Engineer: The target is a ferrichrome ABC transporter protein: MVGLELRDLGASYGGREVLSGITTPKLTGGQVVSLLGPNGAGKSTLFRRIFGILKGAGEVRIEGASSPRPIAYMPQDDGGRPALSVYEAVLLARMQGRRLQVSGEDHAEVDRVIALLDMGRLRGRPVGDLSGGQRQIVGVAQALVQRPQIVLMDEPTSALDLSRQIGLQTLMRSLAREQGLLVMIAQHDLGHALRFTDACLVIAEGGLAACGPTGEVITPALLRDIFEVEARVERCSKGIPQLMVDHRLGDLGVSAGRNLSKSAG

The starting nanobody is: DVQLQESGGGLVQAGGSLRLSCAASGSILDFLSLGWWRQAPGKEREFVARIRILIDTDLADSVKGRFTISIDSAENTLALQMNRLKPEDTAVYYCFASLLREYWGQGTQVTVSS

How does it sit?

Analyst: Mostly against helices. Numbering each chain sequentially, CDR1's L32 lies against target G167 and L171. In CDR2, L54 and I55 cover target I137, R164, M119 and L122, while R50 and R52 pair with target D118, and D56 with target R121. CDR3's L99 and L100 rest around target S174, and its R101 pairs with target E178. Every structure and binding effect here is computed, not measured.

Engineer: What is your verdict on R50N with L54Y?

Analyst: Neutral; predicted binding is flat, so the start remains the current lead. The larger Y54 adds target G167, L168 and L171, but N50 only hydrogen-bonds to target D118, and both salt bridges to that aspartate disappear. Extra packing may offset the lost charge pairing.

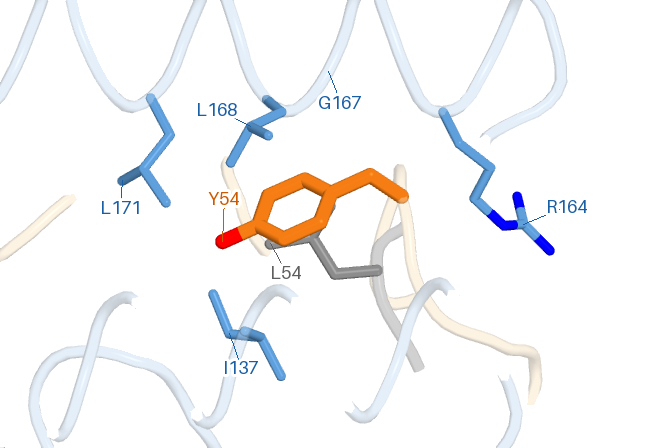
L54Y beside target I137, R164 and L171, with the old side chain gray, the new orange and target residues blue. The close-ups each come from a single predicted structure, whose polar contacts are dashed; only those that persist from model to model count as bonds in the text.

Engineer: Do L32I, D58T and L99I make a stronger binder, a weaker one, or neither?

Analyst: A far stronger one, as modelled, and the new lead. Binder D58 has no stable partner, whereas T58 rests against target R121. I99 trades target L171 for T170, I32 keeps leucine's partners, and binder L54 gains a backbone hydrogen bond to target Q134. The loops seem to settle differently, though no edit can be credited alone.

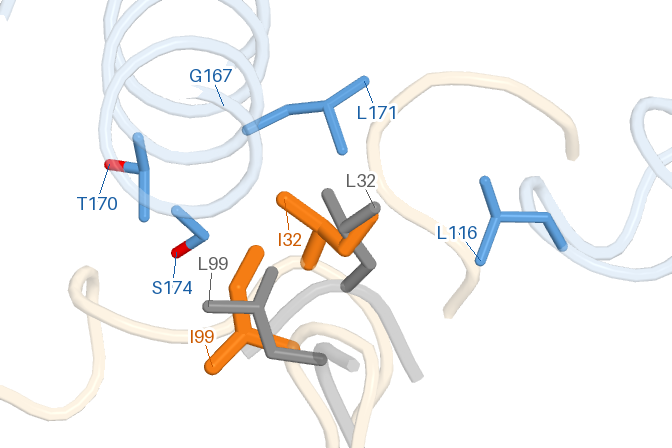
L99I and L32I near target G167, T170, L171 and S174.

Engineer: Would G26W with I55H bind any differently from the current lead?

Analyst: Yes, far more weakly in the prediction, with no reliable placement. In the lead, G26 only grazes target K238, but I55 nestles among target M119, L122 and I137. Polar histidine may suit that greasy patch poorly, though the bulky tryptophan could also disturb CDR1.

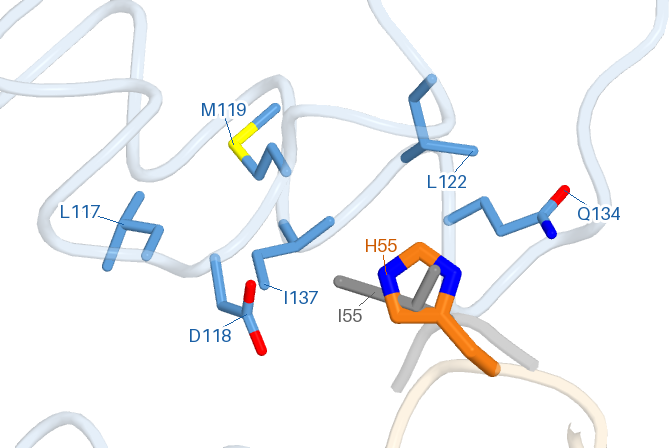
I55H laid onto the earlier pose, near target M119, L122 and I137.

Engineer: How do you judge D30E, I32L and I55V?

Analyst: Unfavourable; predicted binding goes down. The longer E30 forms salt bridges with target R173 and R195, and position 32 keeps its partners. V55, one carbon smaller, loses target I137, which may outweigh the new charge pairs.

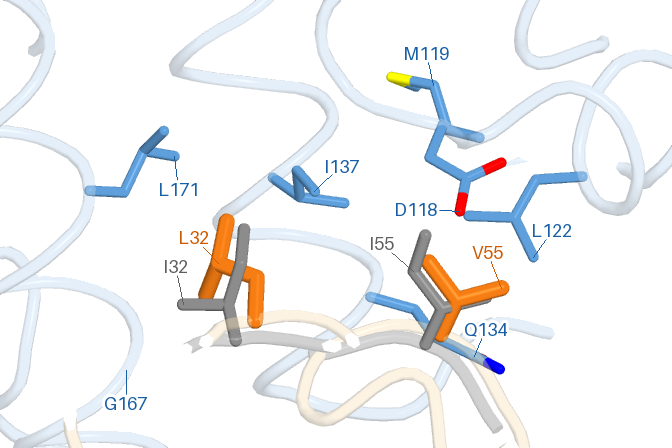
I55V and I32L near target M119, L122, I137 and L171.

Engineer: Where would you sort F31W with L54F: stronger, weaker or unchanged?

Analyst: Far weaker, as computed, and the binder finds no convincing position. F31 only skims target T170, while L54 fits against target I137, R164, G167 and L168. Either larger side chain might crowd its surroundings, but tyrosine at 54 is tolerated in the first round, so a ring there is not a sufficient explanation.

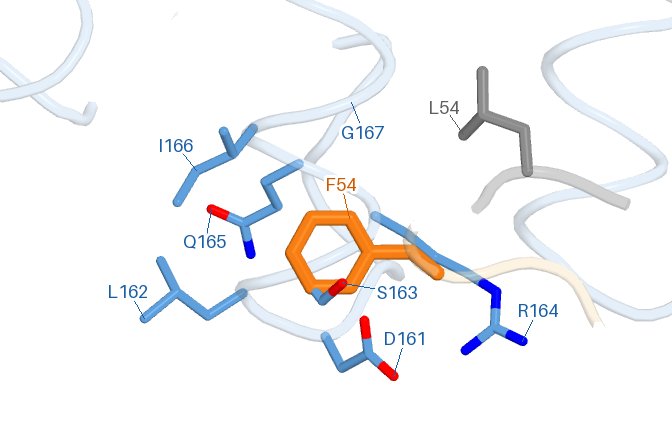
L54F laid onto the earlier pose, with target S163, R164 and G167.

Engineer: Would I32L, I55V and T58D change binding?

Analyst: Yes, it is predicted to be far weaker. L32 again keeps the same partners, but V55 loses target M119 and I137, and D58 only brushes target R121 despite its opposite charge. The fall is steeper than in the fourth round, which shares I32L and I55V. That suggests threonine matters at 58, although D30E is also absent here.

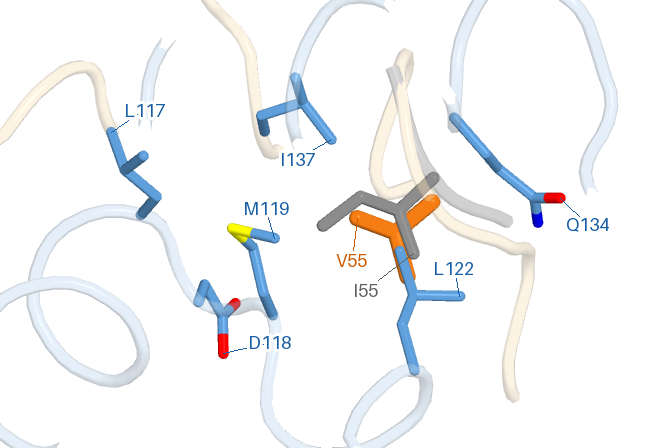
I55V near target M119, L122, Q134 and I137.

Engineer: What verdict would you give R52N with L54M?

Analyst: Favourable; modelled binding goes up, and both edits enter the current lead. N52 replaces a salt bridge to target D118 with a hydrogen bond, and removes a positive charge from beside target R121. The flexible M54 keeps leucine's partners and also reaches target G133. Less repulsion and a fuller fit could each help, even as a few neighbouring contacts drop away.

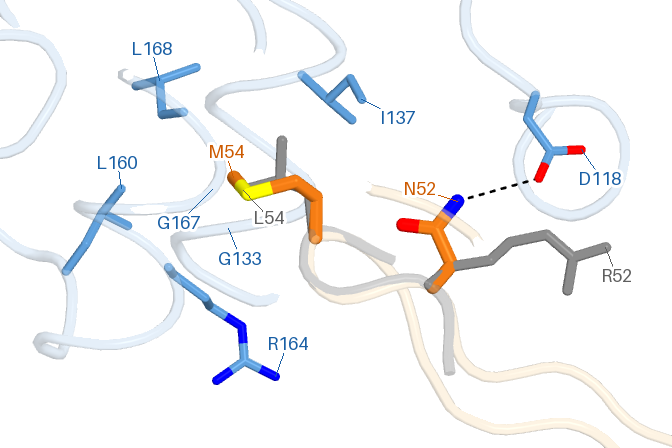
L54M and R52N near target D118, G133, I137 and R164.

Engineer: Stronger, weaker or no change for I55V, T58I and R101K?

Analyst: Far weaker, by prediction. V55 loses target M119, and its backbone hydrogen bond moves from target Q134 to R164. I58 still leans on target R121, while K101 gives up arginine's faint contact with target E178. Every variant with valine at 55 so far sheds hydrophobic contact and fares worse, which points to it being too short, though it never appears alone.

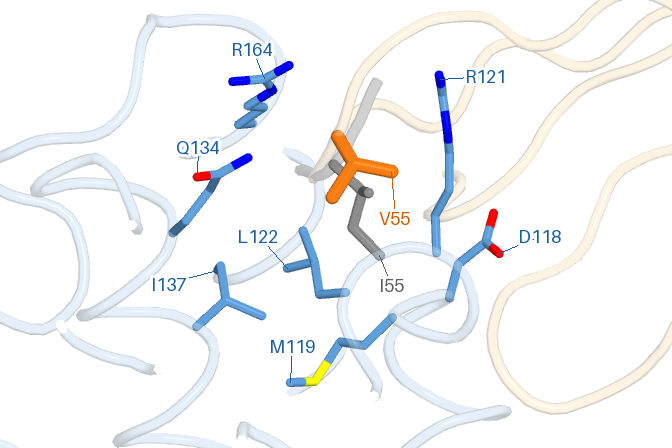
I55V near target M119, L122, Q134 and R164.

Engineer: Would R50Y, N52W and D56Y make a difference?

Analyst: Yes, expected binding is far weaker, with no trustworthy arrangement of the complex. In the lead, R50 and N52 hold target D118, and D56 pairs with target R121. Bulky neutral rings cannot replace the salt bridges, and probably suit this charged patch poorly.

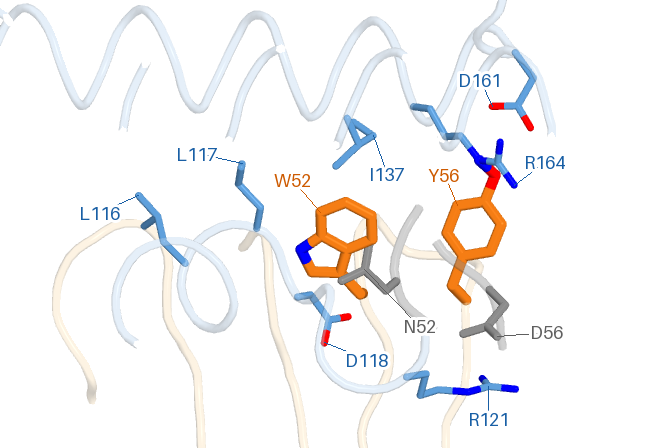
N52W and D56Y with target D118, R121 and R164.

Engineer: How do you rate I55H with L100I?

Analyst: Unfavourable; computed binding falls steeply, and the placement is uncertain. Binder I55 covers target M119 and L122, and L100 sits among target L116, L171, S174, L175 and E178. A second large loss with histidine at 55 supports a need for a hydrophobic side chain there. Isoleucine, which branches nearer the backbone than leucine, may also fit badly at 100.

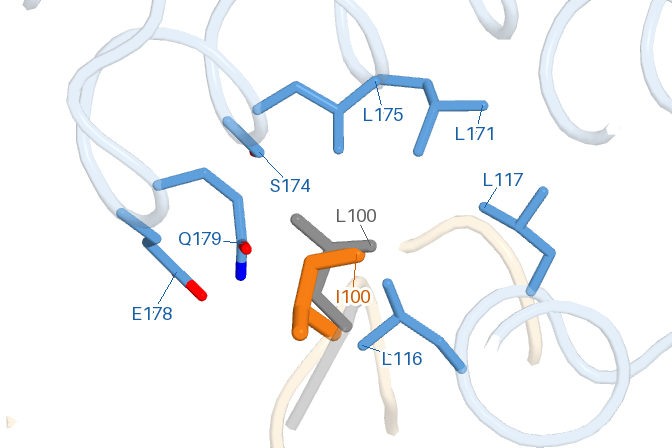
L100I laid onto the earlier pose, near target L116, L171, L175 and E178.

Engineer: Which bin takes I32L with S33V: stronger, weaker or unchanged?

Analyst: Stronger, as predicted, and this becomes the current lead. Position 32 moves from target G167 and L171 to L117 and I137. V33 rests against target D118 in place of serine's hydrogen bond. Binder I55 also regains target I137, and R101 forms a salt bridge with target E178. I32L brings no such shift in earlier rounds, so its effect seems to depend on neighbours, perhaps V33 or the edited CDR2.

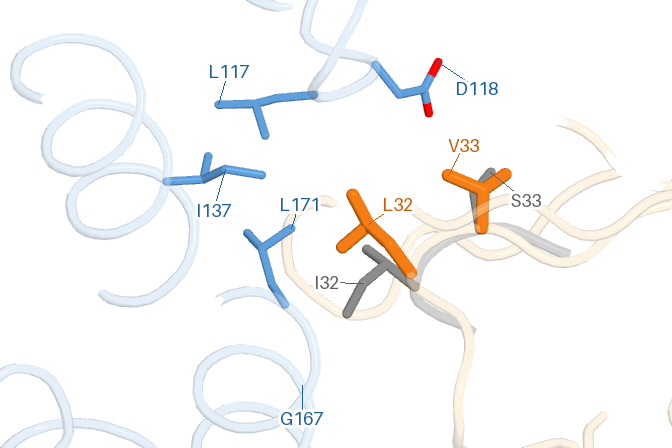
I32L and S33V near target L117, D118 and I137.

Engineer: Would M54V with D56Q bind differently from that lead?

Analyst: Yes, far more weakly as modelled, with no dependable binding position. M54 spans target G133, I137, R164, G167 and L168, which short valine probably cannot do. Neutral glutamine also cannot keep D56's salt bridge to target R121. Either loss could be responsible.

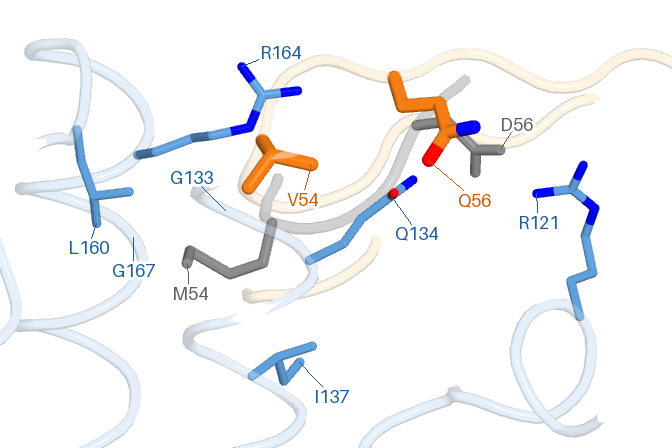
M54V and D56Q laid onto the earlier pose, near target R121, G133, I137 and R164.

Engineer: Your verdict on D30Q with L100Y?

Analyst: Unfavourable; predicted binding drops sharply. Q30 loses the salt bridge to target R173 and merely grazes T170. Y100 keeps target L116 and E178 and adds Q179, but leaves S174 and L175. The ring may be too large for leucine's niche, and the lost charge may add to the cost.

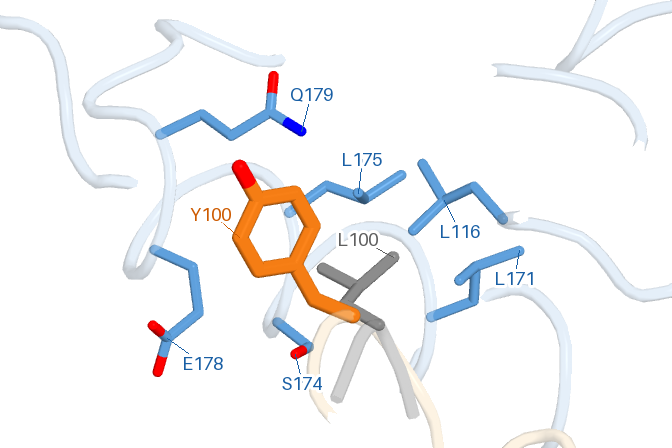
L100Y near target L116, L175, E178 and Q179.

Engineer: Is V33M with R101H stronger, weaker or the same?

Analyst: Far weaker, by computation. M33 still meets target D118, but neighbouring binder L32 comes away from target L117 and I137, as though the longer side chain displaces it. H101 exchanges the salt bridge to target E178 for a hydrogen bond and packing, and binder T58 loses its contact with target R121.

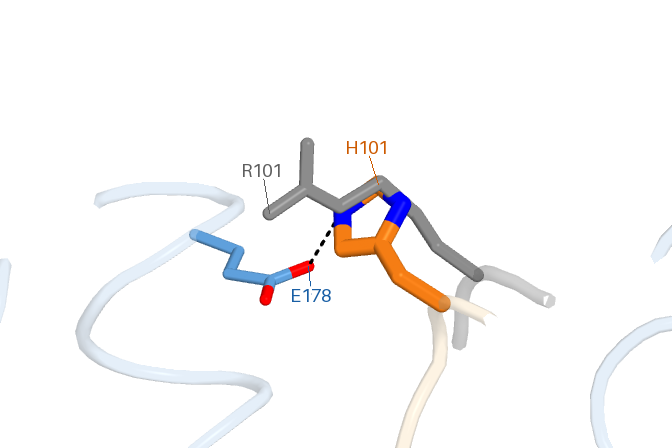
R101H beside target E178.

Engineer: Would L32F, M54L and I99L alter binding?

Analyst: Yes, the prediction is far weaker. F32 adds target L171, but L54 retains only target R164 and L168, losing G133, I137 and G167, and L99 lets go of target T170. The thinner packing at 54 and 99 plausibly outweighs the ring's gain, though the ring could itself be shifting the loops.

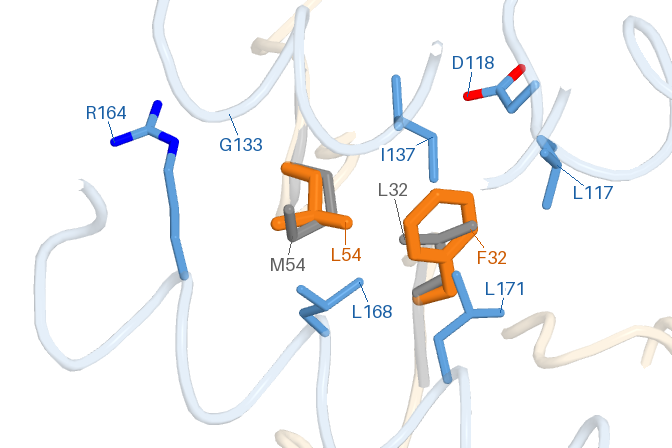
M54L and L32F near target L117, I137, R164, L168 and L171.

Engineer: Which design comes out best overall?

Analyst: The lead from the eleventh round: DVQLQESGGGLVQAGGSLRLSCAASGSILDFLVLGWWRQAPGKEREFVARINIMIDTTLADSVKGRFTISIDSAENTLALQMNRLKPEDTAVYYCFASILREYWGQGTQVTVSS

It carries S33V, R52N, L54M, D58T and L99I, with position 32 back to leucine. It is predicted to bind far better than the start, with moderate confidence in the modelled interface.

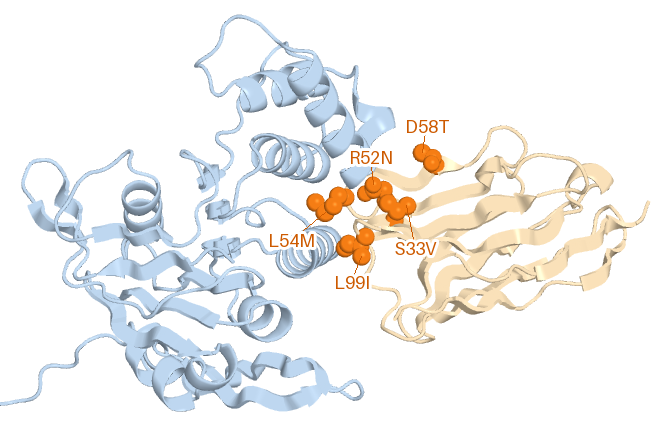
The whole final complex, with the target pale blue, the binder pale orange and side chains that differ from the start as orange spheres.

Engineer: So what does this target want from a binder?

Analyst: The predictions favour a closely fitted hydrophobic centre with polar partners around it, although edits always come in groups, so each preference is an inference. At the centre, the binder has a long, flexible M54 between target G133 and L168, I55 on target M119, L122 and I137, and L32 on target L117 and I137, beside a compact V33. Binder I99 and L100 follow the target helix from T170 to E178.

Around that centre, they favour binder D30 opposite target R173, R50 and a neutral N52 at target D118, D56 and T58 at target R121, and R101 at target E178. They disfavour designs that put valine or histidine at 55, shorten M54, lengthen V33, replace L100, or trade the polar CDR2 side chains for aromatic rings.